Student: The target is the DUF424 domain-containing protein from Archaea, and the binder is an antibody Fv, numbered sequentially along each chain.
Target sequence: MPAPSPKWRRMDHKGFSVRTAAFQGRVLVNICDEELVGKVVEEGKLKVHLSKEFYSGEVVEKGEALRLIRTCSVVNLAGERSVSLAVENEIGTPEAIREIEDVPFLMIYKFSG
Starting HC and LC: VH: QVQLQQSDAELVKPGASVKISCKASGYNLTNIKQHWVKQKPEQGLEWIGYIYPETDETKYNEKFKGKATLTADKSSSTAYMQLNSLTSEDSAVYFCKMRAIHYWGQGTTLTVSS VL: DIVMTQSQKFMSTSLGNRVSVTCKASQNVDSNLAWFQQKPGQSPKTLIYSADDRKSGVPDRFTGSGSGTDFTLTINNVQSEDLAEYFCQQYDKTPHTFGGGTKLEIK

Here is the predicted structure of the unmutated complex.
């Protein structure tokens, strides 16, 4: 029997899980590295469940994730790829990054003057 | 711009202790693990451990338990590594790193000789 | 401990060529793999994180690929400033471990 061909070549091009919500008349977007959704990270007494309830959504490519990071009023980022996408594009402050079990988190607030 | 500035090279005698510093600028070390790495000529790179300054939690490579002690001063944004009971095997370049994989200090050369 | 193996200790190439540096993990590290460049007398510089994400400011001729246990750093259109040692690091499990390095020479 011949070995089956791989059908999911997109494994080399991991996306970002995006979930939006309304928050105090603003758009809040949760962006999480796709591979982290459903995982639990903890350090000391701090435990974060990257739950499907808050983080599972449409999977998008880097370009759309960056667009949302640039345009949404409140951006909640989870994971190395998501946080680095913002920081490498000078969005948000590195000083606000928090790591839990080597997973970085960053919340970005944008205020209209 | 994130920058890590390490203390100057050290020449010390066997049996002594040394404390290497790593000062962060453009960066708040409080909520970020501070990692340390040893590089010996011909032997490559070894991860020593990290400190999480917010909680003072440390984790060490078993090879360096008892040899290295990691501390941090949040108010000065400075991480420290103390190396005890020095031998010639401790002669190396030591690097601090932020966020495990992103930022490297310039390195501190330690020479242990009699 | 996860052993990271770079079987190519030295490589020699000419300007404009394409080279590939390989890194093999002794067990699955998912995509928790970084590539570093170290030029003589300097500290390492991060090129690639998460196996295939390029750090800001790194030329696009550097690409990372692979996942699990087999990883590749590819340098297209090699330039003279690419004279350096390249090494990988897994950060999936502690202790974090490094490959032995691959020294690239430009003829």
């Amino acid at each position: 029997m011949p070995a089956p061909s791989p059908k999911w070549r997109r494994m080399d091009h991991k996306g970002f899980s995006v979930r939006t919500a309304a928050f105090q008349g603003r758009v809040l977007v949760n962006i999480c590295d796709e591979e982290l959704v459903g995982k639990v990270v903890e350090e000391g007494k701090l435990k974060v469940h990257l739950s499907k309830e808050f983080y599972s959504g449409e999977v998008v490519e880097k370009g759309e994730a960056l667009r949302l990071i640039r345009t949404c009023s409140v951006v909640n980022l989870a994971g190395e790829r998501s946080v680095s996408l913002a920081v490498e594009n000078e969005i948000g402050t590195p000083e606000a990054i928090r790591e839990i079990e080597d997973v970085p988190f960053l919340m970005i607030y944008k205020f209209s003057g | 711009q994130v920058q890590l500035q390490q203390s100057d090279a050290e020449l010390v005698k066997p049996g002594a202790s040394v404390k290497i510093s790593c000062k962060a600028s453009g960066y708040n070390l409080t909520n970020i693990k501070q990692h340390w790495v040893k590089q010996k000529p011909e032997q490559g790179l070894e991860w020593i451990g990290y400190i999480y300054p917010e909680t003072d939690e440390t984790k060490y490579n078993e090879k360096f338990k008892g040899k290295a002690t990691l501390t941090a001063d949040k108010s000065s944004s400075t991480a420290y590594m103390q190396l005890n009971s020095l031998t010639s095997e401790d002669s190396a370049v030591y690097f601090c790193k932020m966020r495990a994989i992103h930022y490297w200090g310039q390195g501190t050369t330690l020479t242990v000789s009699s | 401990d996860i052993v990271m193996t770079q079987s190519q200790k030295f490589m020699s190439t000419s300007l404009g060529n394409r080279v590939s540096v390989t890194c093999k993990a002794s067990q699955n590290v998912d995509s928790n793999l970084a590539w570093f460049q170290q030029k003589p007398g300097q500290s390492p510089k991060t090129l690639i994180y998460s196996a295939d994400d390029r750090k800001s400011g790194v030329p696009d001729r550097f690409t990372g690929s692979g996942s699990g246990t087999d990883f590749t750093l590819t340098i297209n259109n090699v330039q003279s400033e690419d004279l350096a040692e390249y090494f990988c690091q897994q950060y999936d499990k502690t202790p974090h471990t490094f490959g032995g390095g691959t020294k690239l020479e430009i003829k």

Tutor: The structures and binding effects discussed here are computed, not measured, so however plausible they look, they remain predictions.

Student: First trial: HC Y52F, in CDR-H2. In the parent, which is the starting design, Y52 packs against target E43 and its side chain hydrogen-bonds to the backbone of target E99. Is predicted binding preserved, improved, or reduced?

Tutor: Preserved, so the parent stays as it is. F52 still packs against E43, but the hydrogen bond to E99 is gone. Phenylalanine keeps the aromatic ring and loses only the hydroxyl, so that bond was probably worth little here.

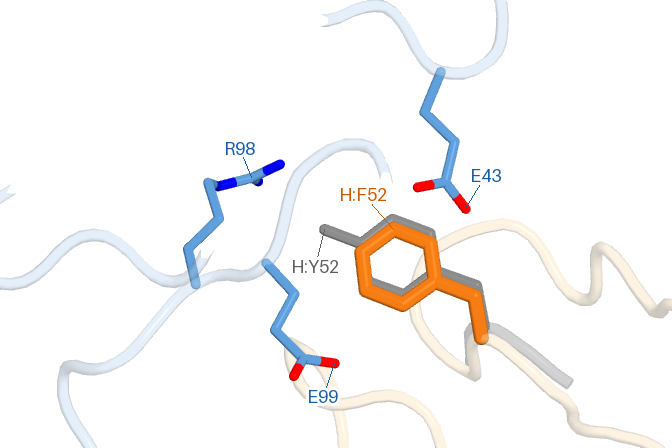
Close-up of HC Y52F with target E43, R98 and E99; the old side chain is gray, the new one orange and the target blue. Only one of the repeated predictions is pictured each time, with dashes for its possible hydrogen bonds; some don't hold up in repeat predictions, and the text doesn't count them.

Student: Next, LC S31T in CDR-L1. S31 only grazes target K14. How is the variant expected to fare against the parent?

Tutor: About equally, and the mutation is not kept. T31 makes fuller contact with K14. One extra methyl group is a small change, which may be why little comes of it.

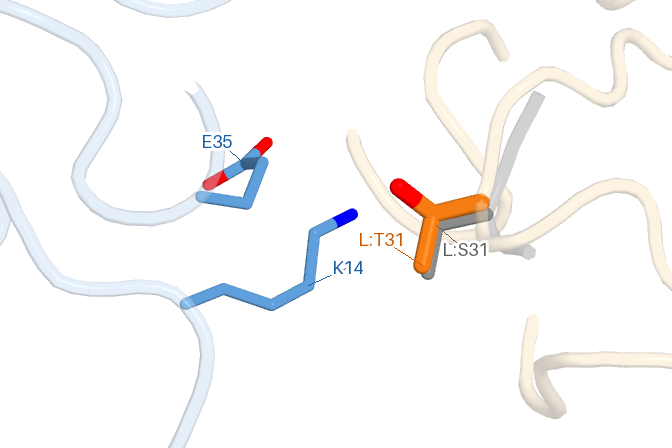
Close-up of LC S31T with target K14 and E35.

Student: Now LC S56R in CDR-L2. S56 packs against target E88 and hydrogen-bonds to it through its own backbone. Is the mutation predicted to raise binding?

Tutor: It isn't; predicted binding is flat and the parent stands. R56 keeps the E88 contacts and adds packing and a salt bridge with target E90, while HC R99 gains a hydrogen bond to target S84. The charges are well matched, but the new salt bridge may be offset by the cost of stripping water from both partners.

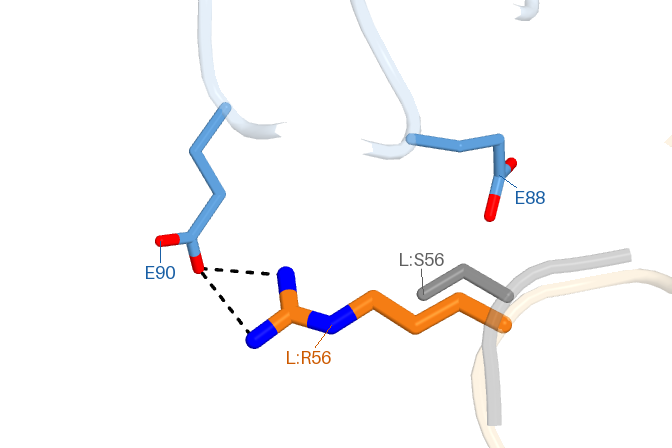
Close-up of LC S56R with target E88 and E90.

Student: Back to LC position 31, this time S31E. The serine has that same slight contact with target K14. In your view, is this a predicted gain or a loss?

Tutor: Seemingly neither; a wash, and S31 remains. E31 packs against K14, yet the model shows no salt bridge between them. Opposite charges close together don't guarantee a firm pairing, which may be why nothing is gained.

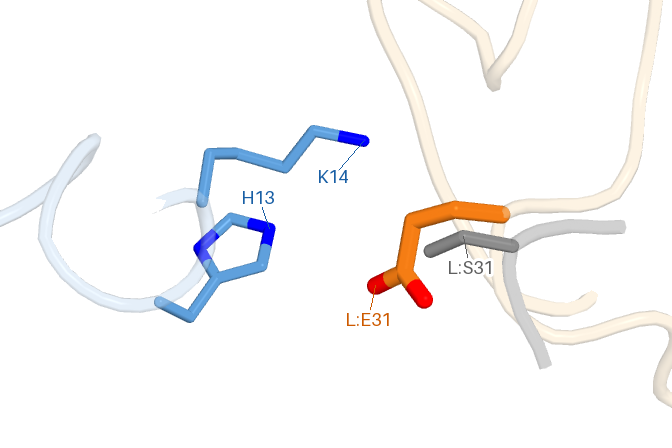
Close-up of LC S31E with target H13 and K14.

Student: And LC S56N, where the serine packs against target E88 and its backbone hydrogen-bonds there? Is predicted binding preserved, improved, or reduced?

Tutor: Preserved, with no change to the parent. N56 keeps both contacts, and its side chain adds a hydrogen bond to the backbone of E88. Serine, arginine and asparagine all keep the bond made by the binder's backbone, which may be why the side chain matters so little.

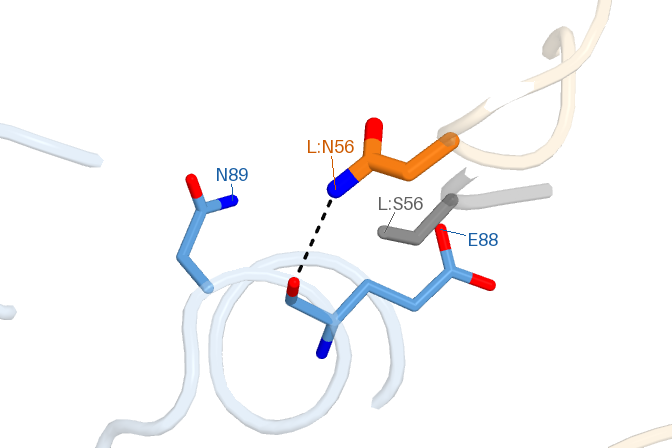
Close-up of LC S56N with target E88 and N89.

Student: Next is HC I32F in CDR-H1. I32 packs against target I97 and E99. How should it fare against the parent?

Tutor: About equally, by prediction, so I32 stays. F32 keeps I97 but loses E99. Nearby, HC N31 gains a hydrogen bond to the backbone of I97, and HC R99 gains a salt bridge with target E99 and a hydrogen bond to the backbone of target D102. Both side chains are hydrophobic and suit I97, so the swap may simply be neutral.

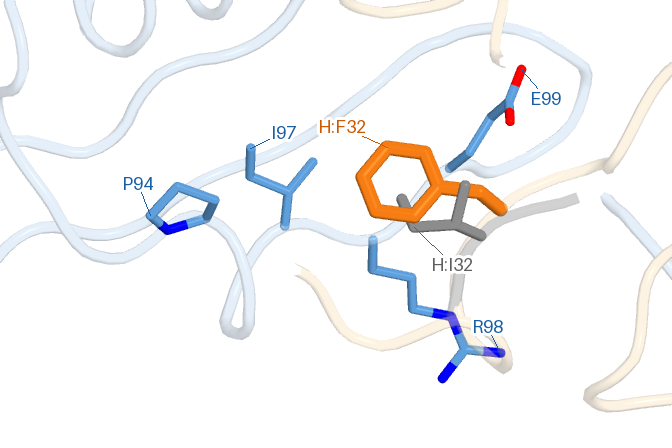
Close-up of HC I32F with target P94, I97, R98 and E99.

Student: LC S50A, in CDR-L2: S50 packs against target R81. Is it predicted to raise binding?

Tutor: It isn't; binding looks flat, and the parent is unchanged. A50 packs against R81 just as the serine does. The hydroxyl makes no listed bond in this parent, so losing it plausibly costs nothing.

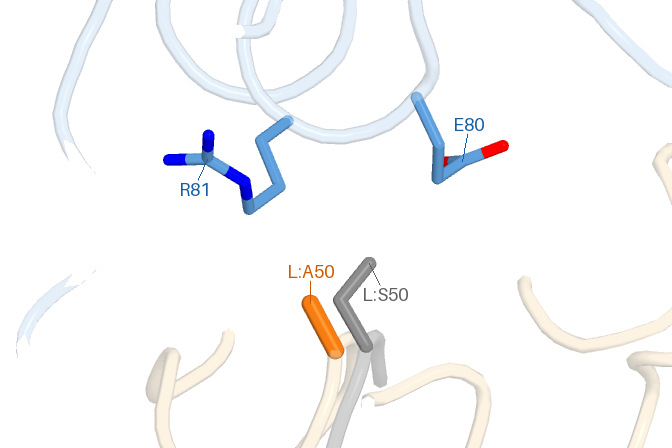
Close-up of LC S50A with target E80 and R81.

Student: Now a pair: HC H102G in CDR-H3 with LC D53E in CDR-L2. H102 packs against target E80 and hydrogen-bonds to it. D53 packs against target R81 and forms a salt bridge with target K62. Gain or loss, as predicted?

Tutor: Seemingly a wash, and neither mutation is carried forward. G102 has no steady contact, while E53 trades the K62 salt bridge for one with R81. HC R99 also picks up a salt bridge with target E99 and packing on target P104, and HC I32 loses E99. Glutamate keeps the negative charge this basic patch suits, but the pair can't show what either mutation does alone.

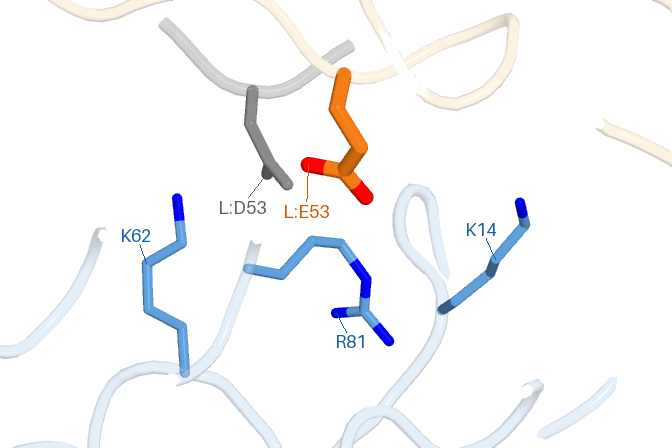
Close-up of LC D53E with target K14, K62 and R81.

Student: HC E57K, in CDR-H2. E57 sits close to target E43, and both are negative. Is predicted binding preserved, improved, or reduced?

Tutor: Improved. K57 joins the parent. It only brushes E43 and target G44, with no salt bridge, so the likely benefit is less a new contact than the removal of a repulsion between like charges.

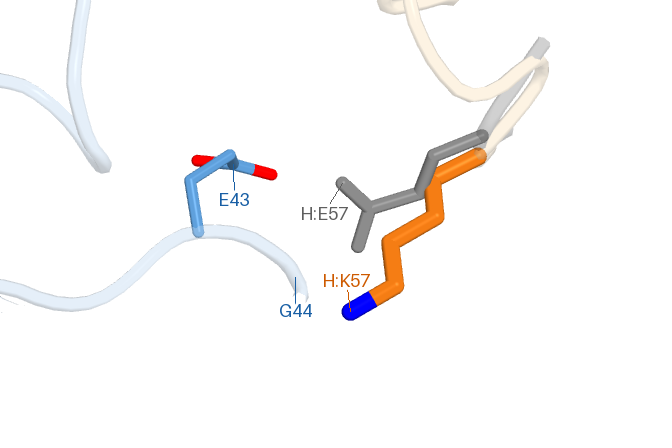
Close-up of HC E57K with target E43 and G44.

Student: With K57 in place, consider HC T55Y, also in CDR-H2. T55 has no steady contact with the target. How is it expected to fare?

Tutor: About equally, so T55 stays. Y55 packs against target E43 and G44, and HC Y52 gains packing on target E99. The added surface is mostly beside a charged residue and a glycine, which may offer an aromatic ring little.

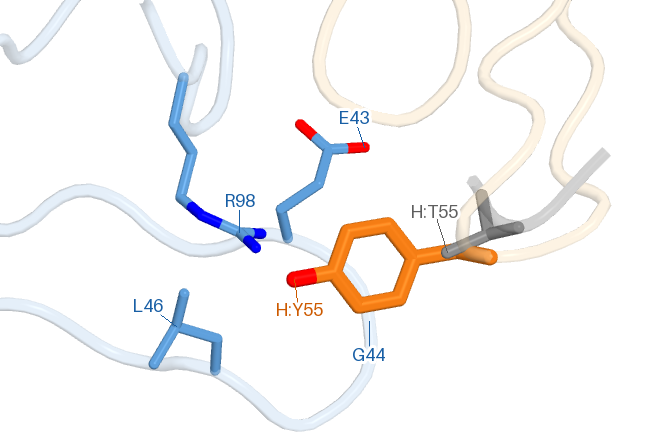
Close-up of HC T55Y with target E43, G44, L46 and R98.

Student: HC R99I, in CDR-H3. In this parent R99 forms a salt bridge with target E80, hydrogen-bonds to target S84 and packs against target I97. Is the mutation predicted to raise binding?

Tutor: It is, by a large margin, and I99 enters the parent. Yet I99 itself has no steady contact. The whole pose shifts: HC A100 now packs against target E99 and P104, and HC K33 packs against E99. Lost are the salt bridges from K33 to target E43 and from HC E54 to target R98, plus H102's packing on E80. The contacts don't explain so large a gain; perhaps a neutral side chain is simply easier to accommodate there than a charged one.

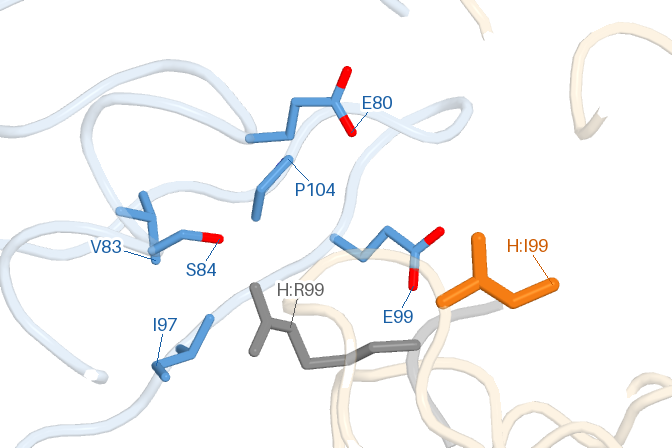
Close-up of HC R99I with target E80, V83, S84, I97, E99 and P104.

Student: Another pair: HC N28D in CDR-H1 with LC D52E in CDR-L2. N28 barely reaches target E95, A96 and I97; D52 has a salt bridge with target K14. A predicted gain or a loss?

Tutor: Seemingly neither, and both mutations are dropped. D28 packs against A96 and makes backbone-to-backbone hydrogen bonds with target P94, E95 and I97. E52 packs against target H13 but loses the K14 salt bridge. LC S31 gains a hydrogen bond to K14 as LC S50 loses one. Gains and losses may cancel, though the pair can't be separated.

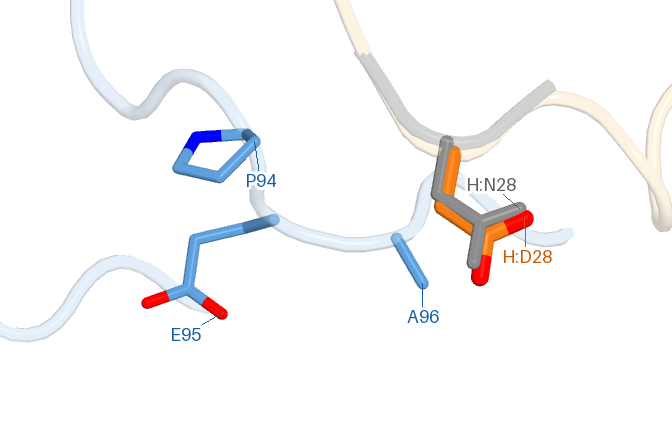
Close-up of HC N28D with target P94, E95 and A96.

Student: HC N31K/Y52N, then. N31, in CDR-H1, packs against target R98 and hydrogen-bonds to it, with a backbone-to-backbone bond to target E99. Y52 hydrogen-bonds to the backbone of E99. Is predicted binding preserved, improved, or reduced?

Tutor: Improved, and both mutations are carried forward. K31 keeps the packing and the backbone bond, although it sits near R98, a like charge. N52 now hydrogen-bonds to target E43, and HC E54 regains its salt bridge with R98. That regained pairing of opposite charges may help, but credit can't be divided between the two mutations.

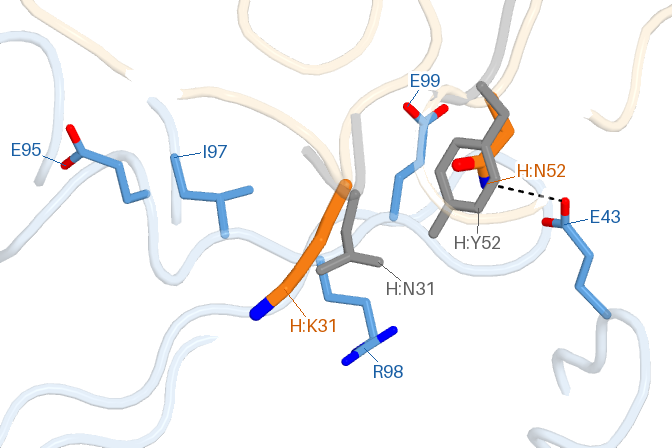
Close-up of HC N31K/Y52N with target E43, E95, I97, R98 and E99.

Student: LC Y49R, a framework position. Y49 packs against target R81 and S84. How is it expected to fare against the new parent?

Tutor: About equally, so Y49 is retained. R49 gains a salt bridge with target E88 and a hydrogen bond to S84, but it sits near target K62, another positive charge, and LC D53 loses its salt bridge with R81. Favorable and unfavorable charge effects plausibly balance.

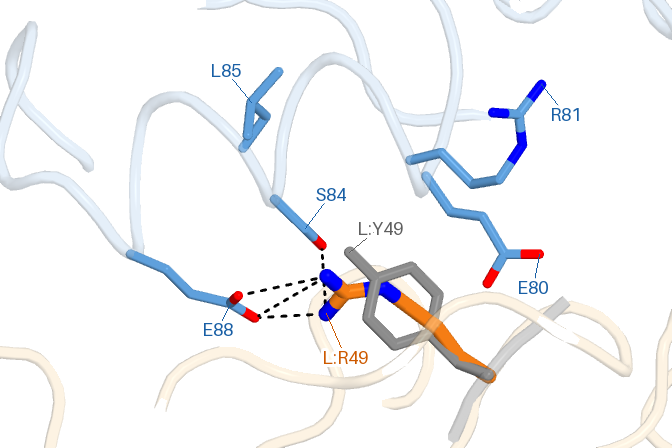
Close-up of LC Y49R with target E80, R81, S84, L85 and E88.

Student: LC D52T. D52 has a salt bridge with target K14, packs against target H13 and hydrogen-bonds to it through its backbone. Is it predicted to raise binding?

Tutor: It isn't; binding is flat, and D52 stays. T52 keeps only a hydrogen bond to K14. LC D53 swings its salt bridge from K62 to K14, so a neighboring negative charge may be covering for the lost one.

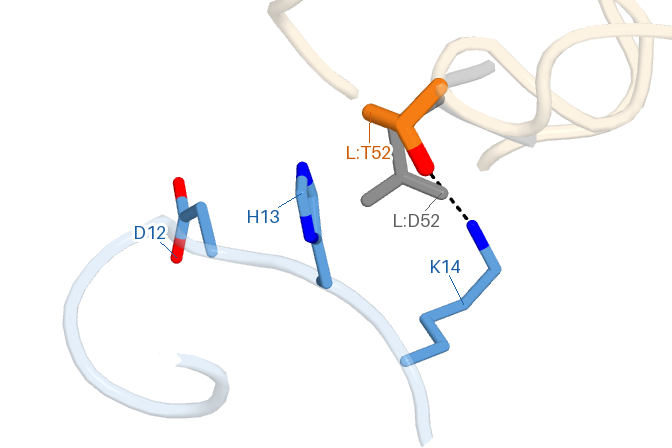
Close-up of LC D52T with target D12, H13 and K14.

Student: HC K31Y with LC Y49N. K31 packs against target R98 despite the like charge and bonds backbone-to-backbone with E99; Y49 packs against target R81 and S84. Gain or loss, as predicted?

Tutor: Seemingly a loss, so the parent keeps K31 and Y49. Y31 holds the E99 bond and packs against target A96 and R98, but N49 barely touches target E80 and R81. LC K55 gains packing on E88, while S50's hydrogen bond to K14 and D53's salt bridge with R81 disappear. The smaller asparagine gives up packing, which may contribute, but the two mutations aren't separated.

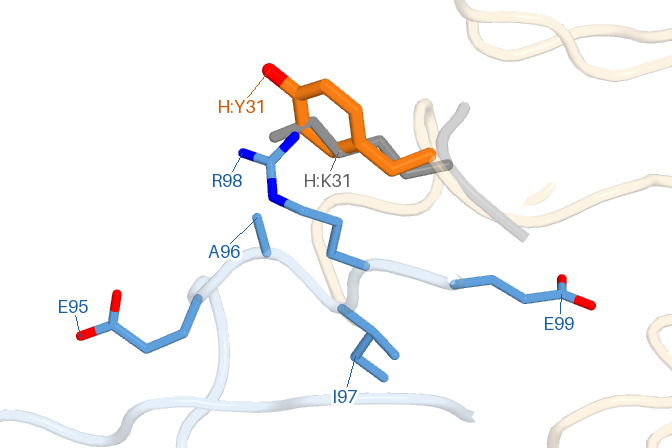
Close-up of HC K31Y with target E95, A96, I97, R98 and E99.

Student: LC D52S, from the same aspartate with its K14 salt bridge and H13 contacts. Is predicted binding preserved, improved, or reduced?

Tutor: Preserved, and D52 stays. S52 behaves like the threonine: it hydrogen-bonds to K14, while D53 moves its salt bridge from K62 to K14. The same compensation by D53 probably applies.

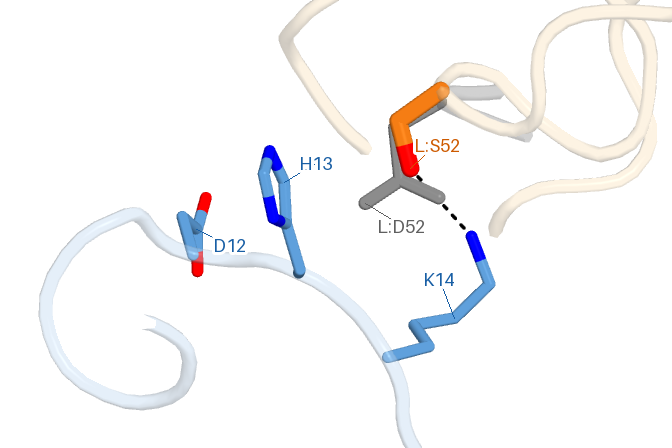
Close-up of LC D52S with target D12, H13 and K14.

Student: And LC A51E, in CDR-L2, where A51 has no steady contact? How is it expected to fare?

Tutor: About equally, so A51 stays. E51 barely touches target K14, though LC D52 gains a hydrogen bond to H13. A charge that hardly reaches its opposite probably adds little.

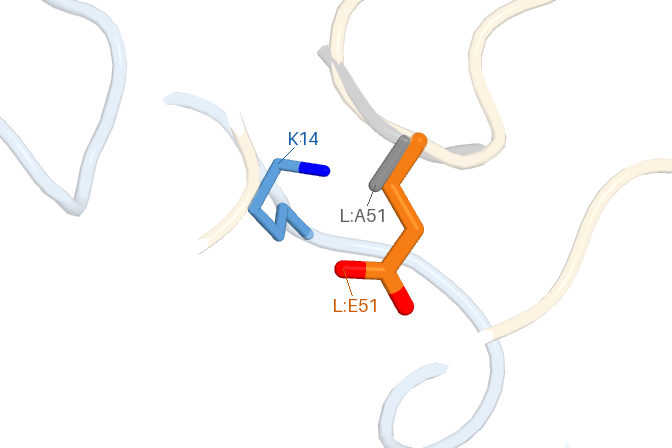
Close-up of LC A51E with target K14.

Student: So which design ends up as the overall best?

Tutor: The parent carrying HC N31K, Y52N, E57K and R99I, with the LC unchanged. It is predicted to bind far better than the start.
Final HC and LC: VH: QVQLQQSDAELVKPGASVKISCKASGYNLTKIKQHWVKQKPEQGLEWIGYINPETDKTKYNEKFKGKATLTADKSSSTAYMQLNSLTSEDSAVYFCKMIAIHYWGQGTTLTVSS VL: DIVMTQSQKFMSTSLGNRVSVTCKASQNVDSNLAWFQQKPGQSPKTLIYSADDRKSGVPDRFTGSGSGTDFTLTINNVQSEDLAEYFCQQYDKTPHTFGGGTKLEIK

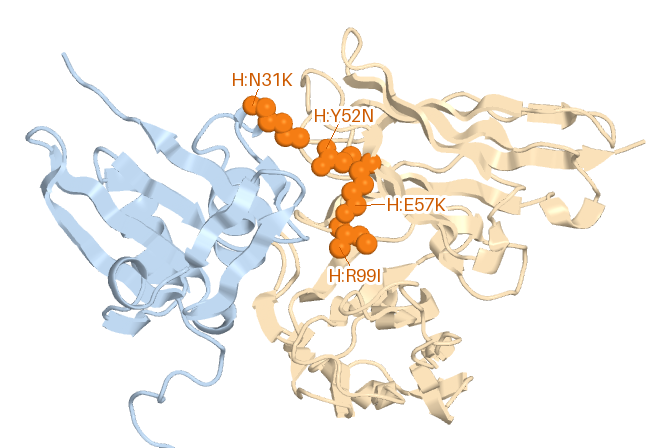
The whole final complex, target pale blue and binder pale orange, with the side chains that differ from the start as orange spheres.

Student: What does this target want from a binder?

Tutor: The predictions favor matching its charges. In the final model, HC K33 answers target E43, E99 and D102, HC E54 pairs with R98, LC D53 with K62 and R81, and LC K55 with E88. Hydrophobic HC side chains suit the rest: Y27 and L29 on P94, I32 and I101 on I97. Most of these were never mutated, so their importance is inferred from contacts.

At HC 57, avoid a negative charge beside E43; lysine is favored over glutamate. At HC 99, neutral isoleucine is strongly favored over arginine, even though arginine makes more contacts. Lysine at HC 31 and asparagine at HC 52 are favored as a pair, with their separate shares unknown. At LC 49, tyrosine and arginine look equivalent; asparagine appeared only in a losing pair, so it is a doubtful choice. LC 31, 50, 52 and 56 tolerate the single swaps tried, so extra contacts there shouldn't be counted on for a gain.